User: The target is a Knr4/Smi1-like domain-containing protein from Streptomyces: MDFADFVALIDETRRLHPWWLAGFEPMRATEEDLDHVRRELSISLPADYLRFMSEIGGGAFGFMDIFPARSDSPQRDDVVAVNSQSWCPANFYAFAPVGTGDLWGFSRDGDEAIDGVFFLDHEDGSLTSEGMGFLDFLAANALRPR

The starting antibody Fv is: VH: EVQLVQSGAEVKKPGASVKVSCKASGYISEAVTFYWVRQAPGQGLEWIGEIFLFLNERNFNEKFKSRATLTVDTSTSTAYLELSSLRSEDTAVYYCARGLGEYYWGQGTLVTVSS VL: DIQMTQSPSSLSASVGDRVTITCKASQNVYSYLAWFQQKPGKAPKGLIYSATNLQSGVPSRFSGSGSGTDFTLTISSLQPEDFATYYCQQSAYFPLTFGQGTKVEIK

Predicted starting complex, target first:
């Protein structure tokens, strides 16, 4: 789906199921925050992801937790902290925890993260495609119960 | 640009059923809500019910819940309202509408119920 | 059911006039309110959604304001093509309900 449809879906979900989004306190990324991510990780990121981070923001987004671009608290990991860990593969950009130690993210080809969600298994480091782009994945997994 | 085209006018006898179709032109997002409204001659607008495709959730005005069926055929982009056990007071223009932020309406379908 | 009460029920105005129509909900409907225009023999047309958002293709002379229980549709400079009946609708609670309509006549 495109971004305008995604925003409208958030609004309709909030109308019908307000409690699903009641705890969401958005951490919107500034352009400086996104520049910091790009520099620290030497990465270009998908357009829909960047737009989500700036216009909607990271945090407890429905039934998912989305890493913010920059955290104002040492108790909350941001994308730079997560993706700088030695156990995070160099060919991967993590944007959300699964909740089991595993991560959701994008596959990296050199400096470029491609729109398409992958599951990273933390035990063996394998990447499995979820078969969805970023916004479709968030719709399926954040805006309805899993 | 979205257009909703409804099936033609119907004349029914009391106790019959009617099925009104509403075909959306162009792409239909799973994020849309289809809803149905009727307008009796010289009267205001009355909401019948809706279907939110994303969650496959149906909600009805209790007045119609026992007699109304809402379906969507995603392969043809067509929404359907079936209203059973028709009475003369069901005589109205029946409108489909589509919501995804903005509202788009079909041209209406006159259903006349007469003995 | 949430009762939506529009005022006035009808009005007459001249081309160029500023027209205001109010809609009062019997309970808090937050910003889940839409405005529709209906001309004789035609389907309703969306004007405003979420209380204040102008629908695409609607002239900028139309605007919506309010939240909670009290809402207003404003036509800043009435045009001959604006004669119609106007309806508000709440979508906060089932069943969705409409106001009784406001008929706008051009002098």
């Amino acid at each position: 789906m495109d971004f305008a449809d995604f925003v409208a879906l958030i609004d309709e979900t909030r109308r019908l199921h307000p409690w699903w989004l009641a705890g969401f306190e958005p951490m919107r990324a500034t352009e400086e925050d996104l520049d910091h991510v790009r520099r620290e990780l030497s990465i270009s990121l998908p357009a829909d992801y960047l737009r989500f981070m700036s216009e909607i923001g990271g945090g407890a987004f429905g039934f998912m937790d989305i890493f913010p671009a920059r955290s104002d608290s040492p108790q909350r990991d941001d994308v730079v902290a997560v993706n700088s860990q030695s156990w995070c593969p160099a060919n991967f950009y993590a944007f959300a925890p699964v909740g089991t130690g595993d991560l959701w993210g994008f596959s990296r080809d050199g400096d470029e993260a491609i729109d398409g969600v992958f599951f990273l298994d933390h035990e063996d480091g394998s990447l499995t495609s979820e078969g969805m782009g970023f916004l479709d994945f968030l719709a399926a997994n954040a805006l309805r119960p899993r | 640009e979205v257009q909703l085209v409804q099936s033609g006018a119907e004349v029914k006898k009391p106790g019959a059923s009617v099925k009104v179709s509403c075909k959306a032109s162009g792409y239909i997002s799973e994020a849309v809500t289809f809803y149905w409204v009727r307008q009796a001659p010289g009267q205001g607008l009355e909401w019948i019910g809706e279907i939110f495709l994303f969650l496959n959730e149906r909600n009805f005005n209790e007045k119609f819940k026992s007699r109304a069926t809402l379906t969507v055929d995603t392969s043809t982009s067509t929404a359907y309202l079936e209203l059973s056990s028709l009475r003369s007071e069901d005589t109205a223009v029946y409108y489909c509408a589509r919501g995804l932020g903005e509202y788009y309406w079909g041209q209406g379908t006159l259903v006349t119920v007469s003995s | 059911d949430i009762q939506m009460t529009q005022s006035p029920s009808s009005l007459s105005a001249s081309v160029g006039d500023r027209v205001t129509i109010t809609c009062k909900a019997s309970q808090n409907v937050y910003s889940y309110l839409a405005w529709f225009q209906q001309k004789p023999g035609k389907a309703p047309k969306g004007l405003i959604y979420s209380a204040t958002n102008l629908q695409s293709g609607v002239p900028s002379r139309f605007s919506g304001s309010g939240s909670g229980t009290d809402f207003t549709l404003t036509i800043s400079s009435l045009q001959p093509e604006d004669f119609a009946t106007y309806y508000c609708q709440q979508s906060a609670y089932f069943p969705l309900t409409f106001g009784q309509g406001t008929k706008v006549e051009i002098k």

How does it sit on the target?

Reply: Every structure and binding effect described here is computed, with none measured. Numbering is sequential along each chain, and antibody residues are marked VH or VL.

The Fv lies across a target helix spanning D5 to L16. VH F52 covers target L9, E12 and L16, flanked by VH A31 on L9 and VL F94 on L16, while VH L100 meets D5 and A8. VH F54 reaches target L9, A139, L143 and R144, and VH L55 rests against W20 and R144.

Among the polar contacts, VH T33 hydrogen-bonds to target E12, and VH E57 to H17. Target R15 lies against VL Y32, has a backbone hydrogen bond with VL S91, and forms a salt bridge with VH E50, which also sits near the like-charged target E12. This is our first reference, meaning the best design so far.

User: What does VH F54Y + VL S91V do?

Reply: It is predicted to be very damaging. Tyrosine adds a hydroxyl to the largely nonpolar site by target L9 and L143, and valine brings a branched side chain next to R15. Either could disturb the fit, but the variant cannot be placed reliably, so its contacts are unknown.

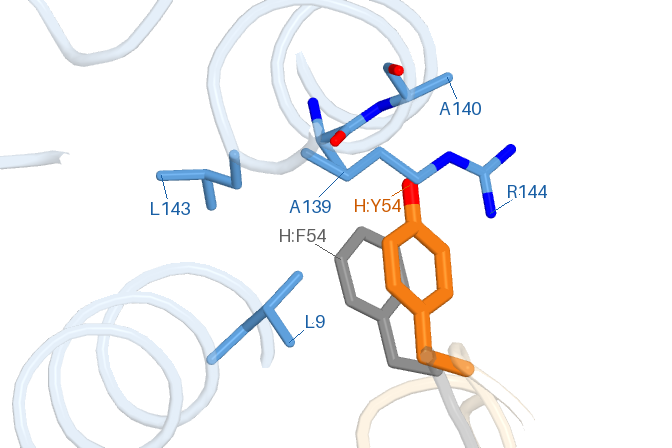
VH F54Y laid onto the reference pose near target L9, A139, L143 and R144, with the old side chain gray, the new one orange and target residues blue. Throughout, dashed lines are the polar contacts of just the one model drawn; a bond that most other predictions lack is treated as absent in the text.

User: And VH A31S + VL F94T?

Reply: This pair is predicted to weaken binding greatly. The original residues touch target L9 and L16, respectively. No dependable pose emerges, though more polar replacements plausibly make poorer partners for those leucines.

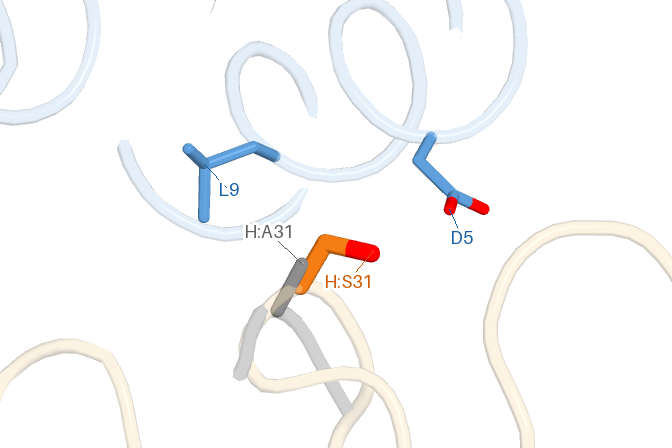
VH A31S beside target D5 and L9.

User: What about VH G99V + G101L?

Reply: It is predicted to be beneficial, and becomes the reference. VH G101 only grazes target A8, whereas leucine settles against A8 and D11. Neither residue at VH 99 makes steady contact. Elsewhere, VH S29 gains a hydrogen bond to target D5, while VH L100 loses its contact there. Fuller coverage of the helix may explain the gain, but the valine could also help by shaping the loop.

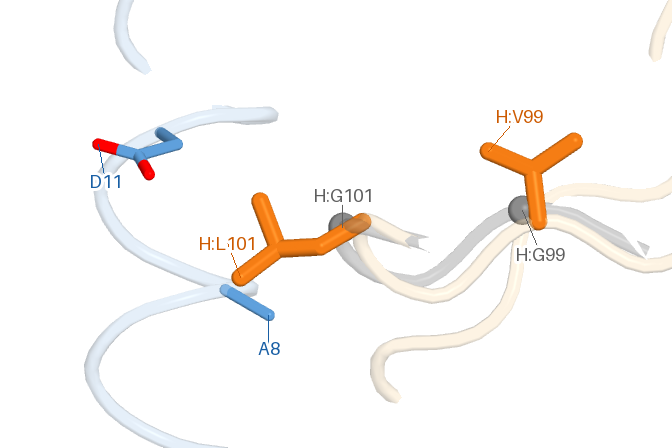
VH G101L and G99V with target A8 and D11.

User: How does VH F52W + VL L96Y compare?

Reply: The design is predicted to be highly deleterious. Tryptophan keeps the contacts with target L9, E12 and L16 and adds T13, while tyrosine turns a faint touch on R15 into a hydrogen bond. However, the pose shifts and VH S29 loses its bond to target D5, although VH E50 also moves clear of E12. The local gains may come at the expense of the overall fit.

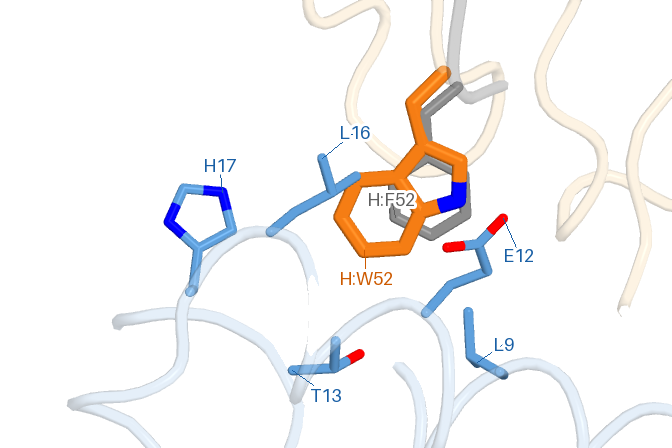
VH F52W among target L9, E12, T13, L16 and H17.

User: What happens with VH E57P + VL S91M?

Reply: Binding is predicted to diminish sharply, and the pose is uncertain. Proline cannot reproduce the glutamate's hydrogen bond to target H17 and restricts the backbone. Methionine may crowd the spot where serine meets target R15.

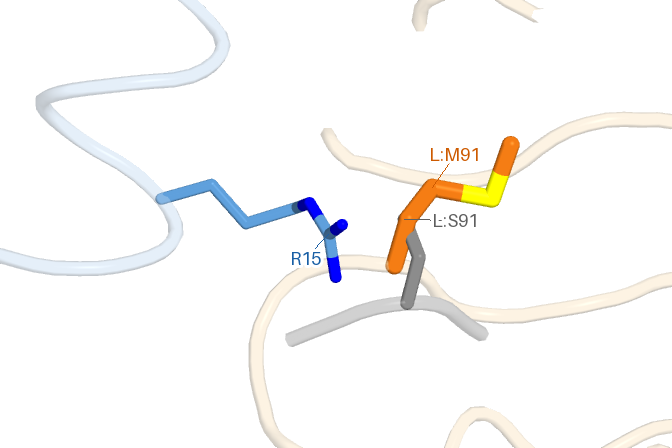
VL S91M laid onto the reference pose beside target R15.

User: And VH S29K + F54Y?

Reply: Together they are predicted to be very harmful. Lysine might seem to suit target D5, but it replaces a serine already hydrogen-bonded there, and tyrosine again changes the ring facing target L9 and L143. With no trustworthy pose, VH F54Y is a recurring suspect whose own effect remains unknown.

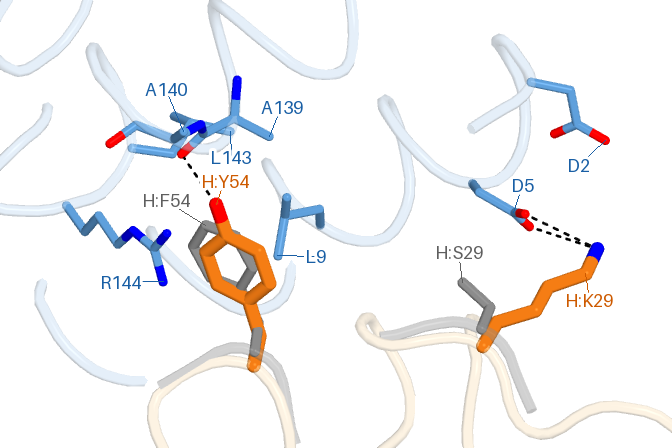
VH F54Y and S29K with target residues including D5, L9, L143 and R144.

User: What does VH E57L + L101R give?

Reply: It is predicted to weaken binding severely. Leucine gives up the side-chain hydrogen bond to target H17, and arginine replaces the nonpolar contact with A8 and D11. Arginine could in principle pair with D11, but there is no reliable placement to support that.

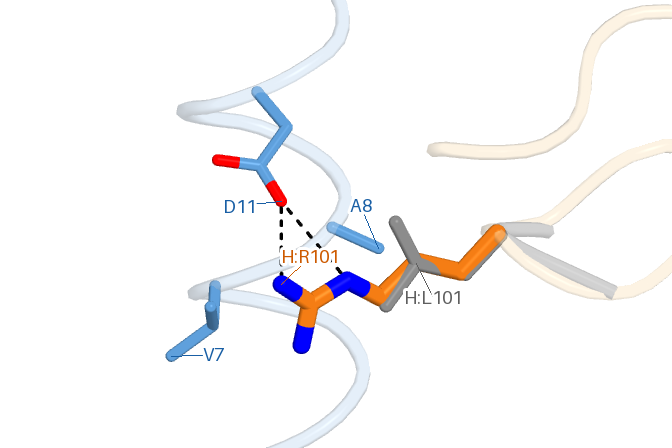
VH L101R near target V7, A8 and D11.

User: How about VH A31R + F52Q?

Reply: That combination is predicted to be strongly damaging. Both original residues touch target L9, and the phenylalanine also spans E12 and L16. The new contacts are unresolved, but a long charged side chain and an amide probably suit this leucine patch poorly.

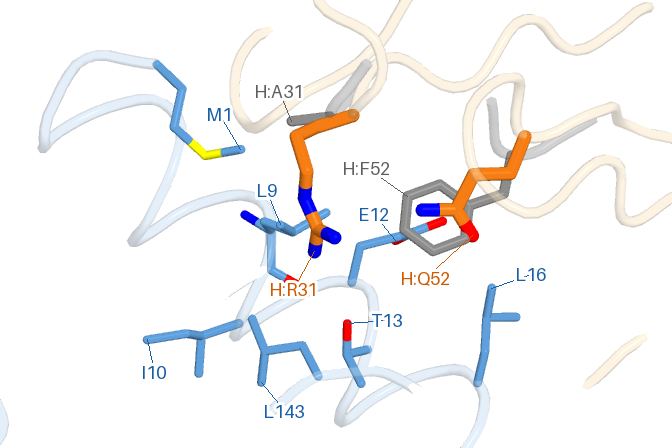
VH A31R and F52Q laid onto the reference pose, around target L9, E12 and L16.

User: What is the effect of VH F54L + L101Y?

Reply: It is predicted to diminish binding greatly, leaving no convincing pose. Leucine stays nonpolar but may fill the site by target L9, A139 and L143 less well than a ring. Tyrosine may be too bulky against target A8 and D11.

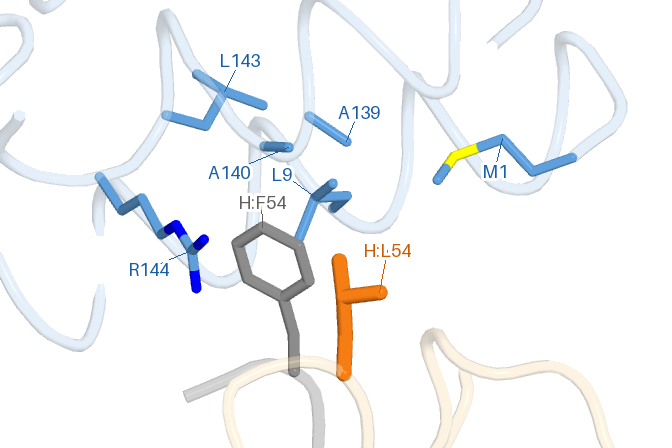
VH F54L facing target L9, A139, L143 and R144.

User: And VH E50Q + VL Y32Q?

Reply: This design is predicted to be very deleterious. Neutralizing VH E50 should ease repulsion from target E12, but sacrifices the salt bridge to R15 just as the VL Y32 ring is removed. The pose is undetermined, so weaker support for R15 is only a likely explanation.

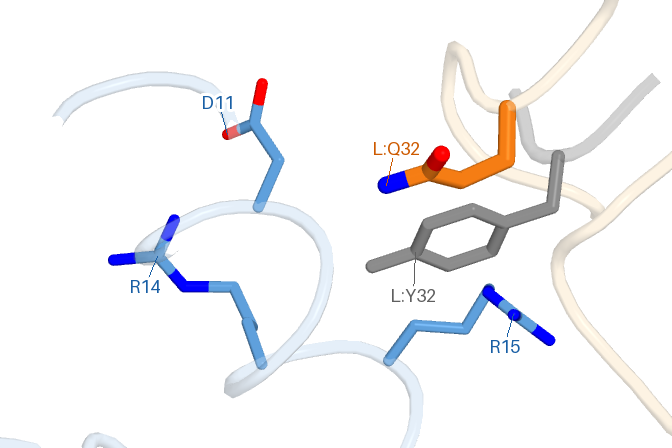
VL Y32Q beside target D11, R14 and R15.

User: What about VH F52R + VL F94D?

Reply: The pair is predicted to be severely harmful. Both phenylalanines cover target L16 in the reference. Burying charges there would probably be costly, though the variant has no settled pose to inspect.

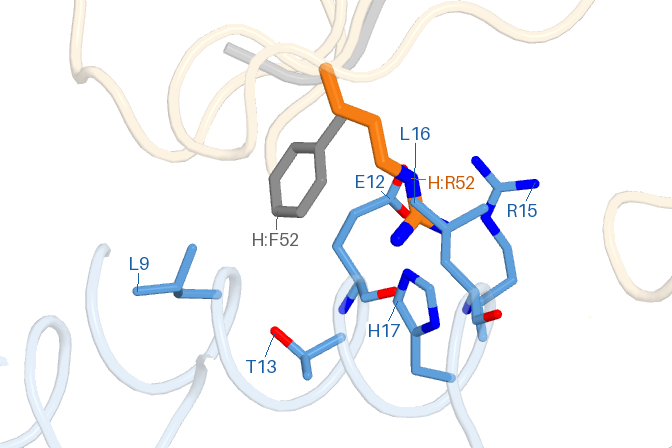
VH F52R laid onto the reference pose near target L9, E12, R15 and L16.

User: How does VH N56D + L100V fare?

Reply: It is predicted to strengthen binding, so both mutations join the reference. VH 56 has no steady contact before or after. VH L100 rests against target A8, while the shorter valine only brushes D5 and A8. These contacts do not explain the gain, and neither mutation can be credited alone.

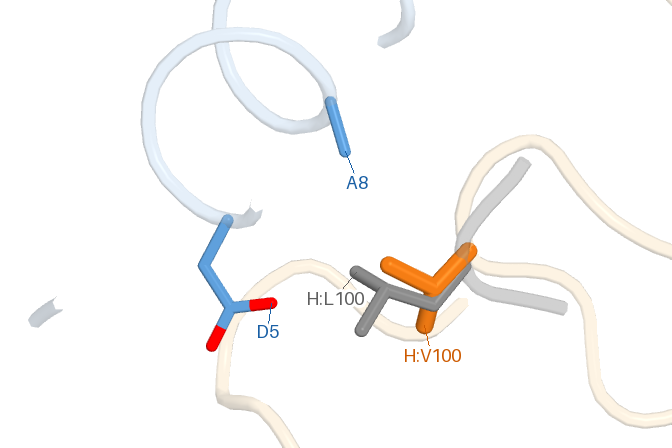
VH L100V next to target D5 and A8.

User: What comes of VH T33V + Y35V?

Reply: It is predicted to be harmful. Valine resembles threonine in shape and still touches target E12, but lacks the hydroxyl for the hydrogen bond. VH 35 loses its light touch on target R15, while VL S91 gains contact with that arginine. The missing hydrogen bond is a plausible cause, though losing the tyrosine may matter too.

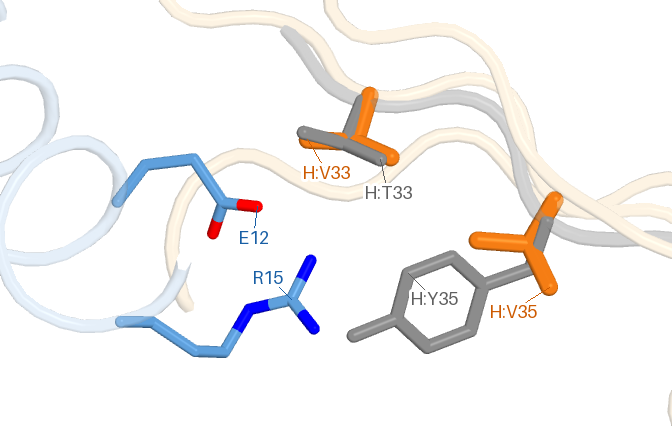
VH T33V and Y35V with target E12 and R15.

User: And VH F54V + VL L96I?

Reply: Binding is predicted to weaken greatly, with no credible pose. Valine is probably too short to span target L9, A139, L143 and R144 as phenylalanine does. VL L96 only skims target R15, but an effect of isoleucine cannot be excluded.

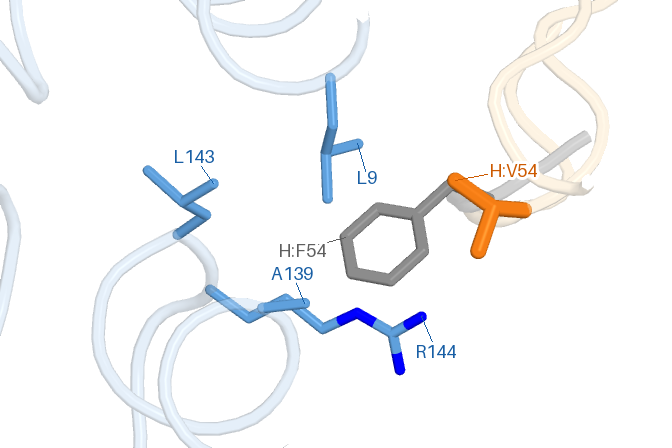
VH F54V facing target L9, A139, L143 and R144.

User: What does VH N59E + L101D do?

Reply: It is predicted to be highly damaging. Aspartate still meets target A8 and D11, but puts a negative charge beside D11, where repulsion is likely. VH 59 also loses its marginal contact with target L16, and VH L55 comes away from R144.

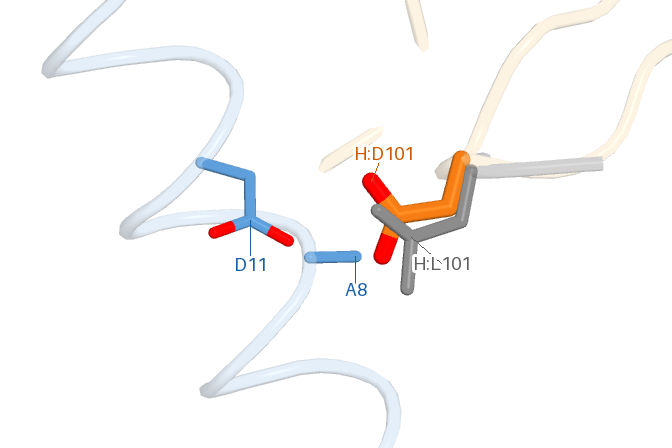
VH L101D against target A8 and D11.

User: How about VH Y35I + F52Y?

Reply: This is predicted to diminish binding substantially. Tyrosine at VH 52 retains the contacts with target L9, E12 and L16, and VH 35 loses only a glancing touch on R15. The contacts do not account for so large an effect.

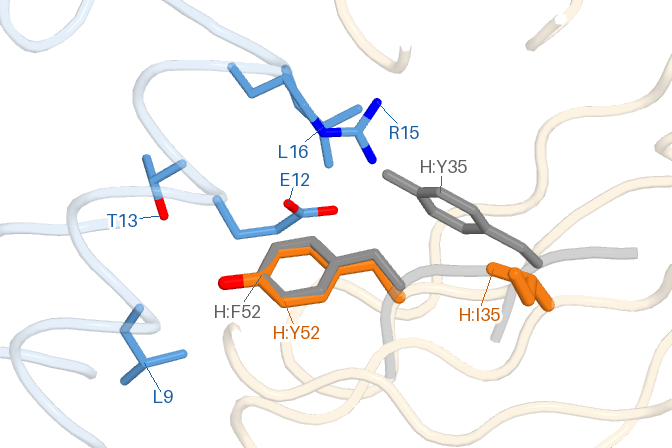
VH F52Y and Y35I with target L9, E12, T13, R15 and L16.

User: And VL Y32L + S91T?

Reply: The design is predicted to be strongly deleterious. Both positions hold target R15, one with a ring and the other through a backbone hydrogen bond. Losing the flat ring and adding a methyl nearby may spoil that fit, but the new arrangement is unresolved.

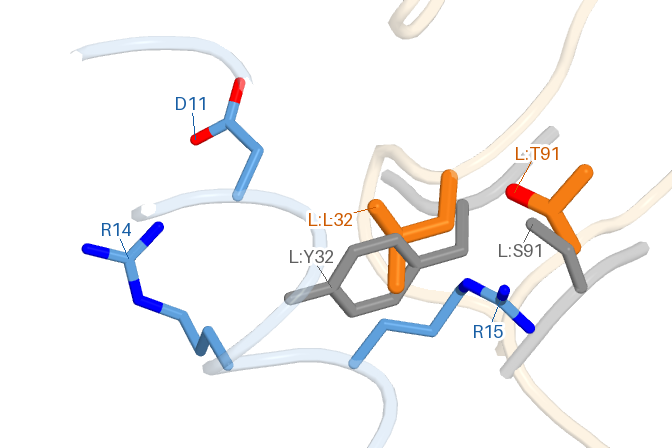
VL Y32L and S91T near target D11, R14 and R15.

User: Which design is best overall?

Reply: The one carrying VH N56D + G99V + L100V + G101L. It is predicted to boost binding greatly over the start, and its interface is modelled with confidence.

Its sequence is: VH: EVQLVQSGAEVKKPGASVKVSCKASGYISEAVTFYWVRQAPGQGLEWIGEIFLFLDERNFNEKFKSRATLTVDTSTSTAYLELSSLRSEDTAVYYCARVVLEYYWGQGTLVTVSS VL: DIQMTQSPSSLSASVGDRVTITCKASQNVYSYLAWFQQKPGKAPKGLIYSATNLQSGVPSRFSGSGSGTDFTLTISSLQPEDFATYYCQQSAYFPLTFGQGTKVEIK

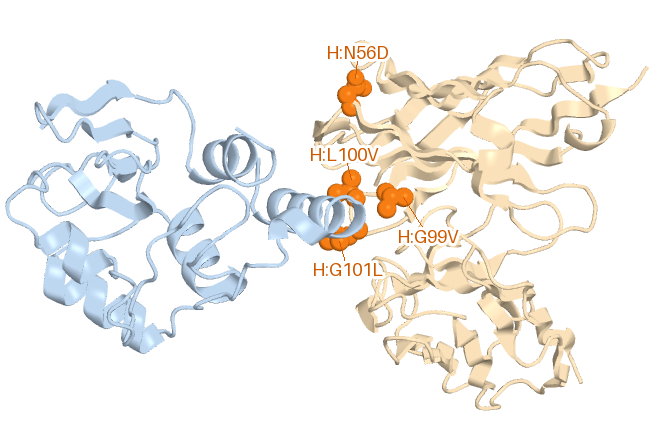
The whole final complex, with the target pale blue, the binder pale orange and side chains that differ from the start as orange spheres.

User: What does this target want from a binder?

Reply: The predictions favor nonpolar coverage of its helix and the neighboring patch. That means phenylalanines at VH 52, VH 54 and VL 94 around target L9, L16 and L143, a small VH A31, VH L55 by target W20, and leucine at VH 101 against A8 and D11. The favored design also has VH D56, V99 and V100, which make little direct contact.

They also favor keeping the polar partners: VH S29 for target D5, VH T33 for E12, VH E57 for H17, and VH E50 with VL Y32 and a small VL S91 for R15.

They argue against polar or charged groups over the target's leucines, an acid beside its D11, and resizing the central rings, even conservatively. Because the mutations come in pairs, these preferences for single positions remain inferences.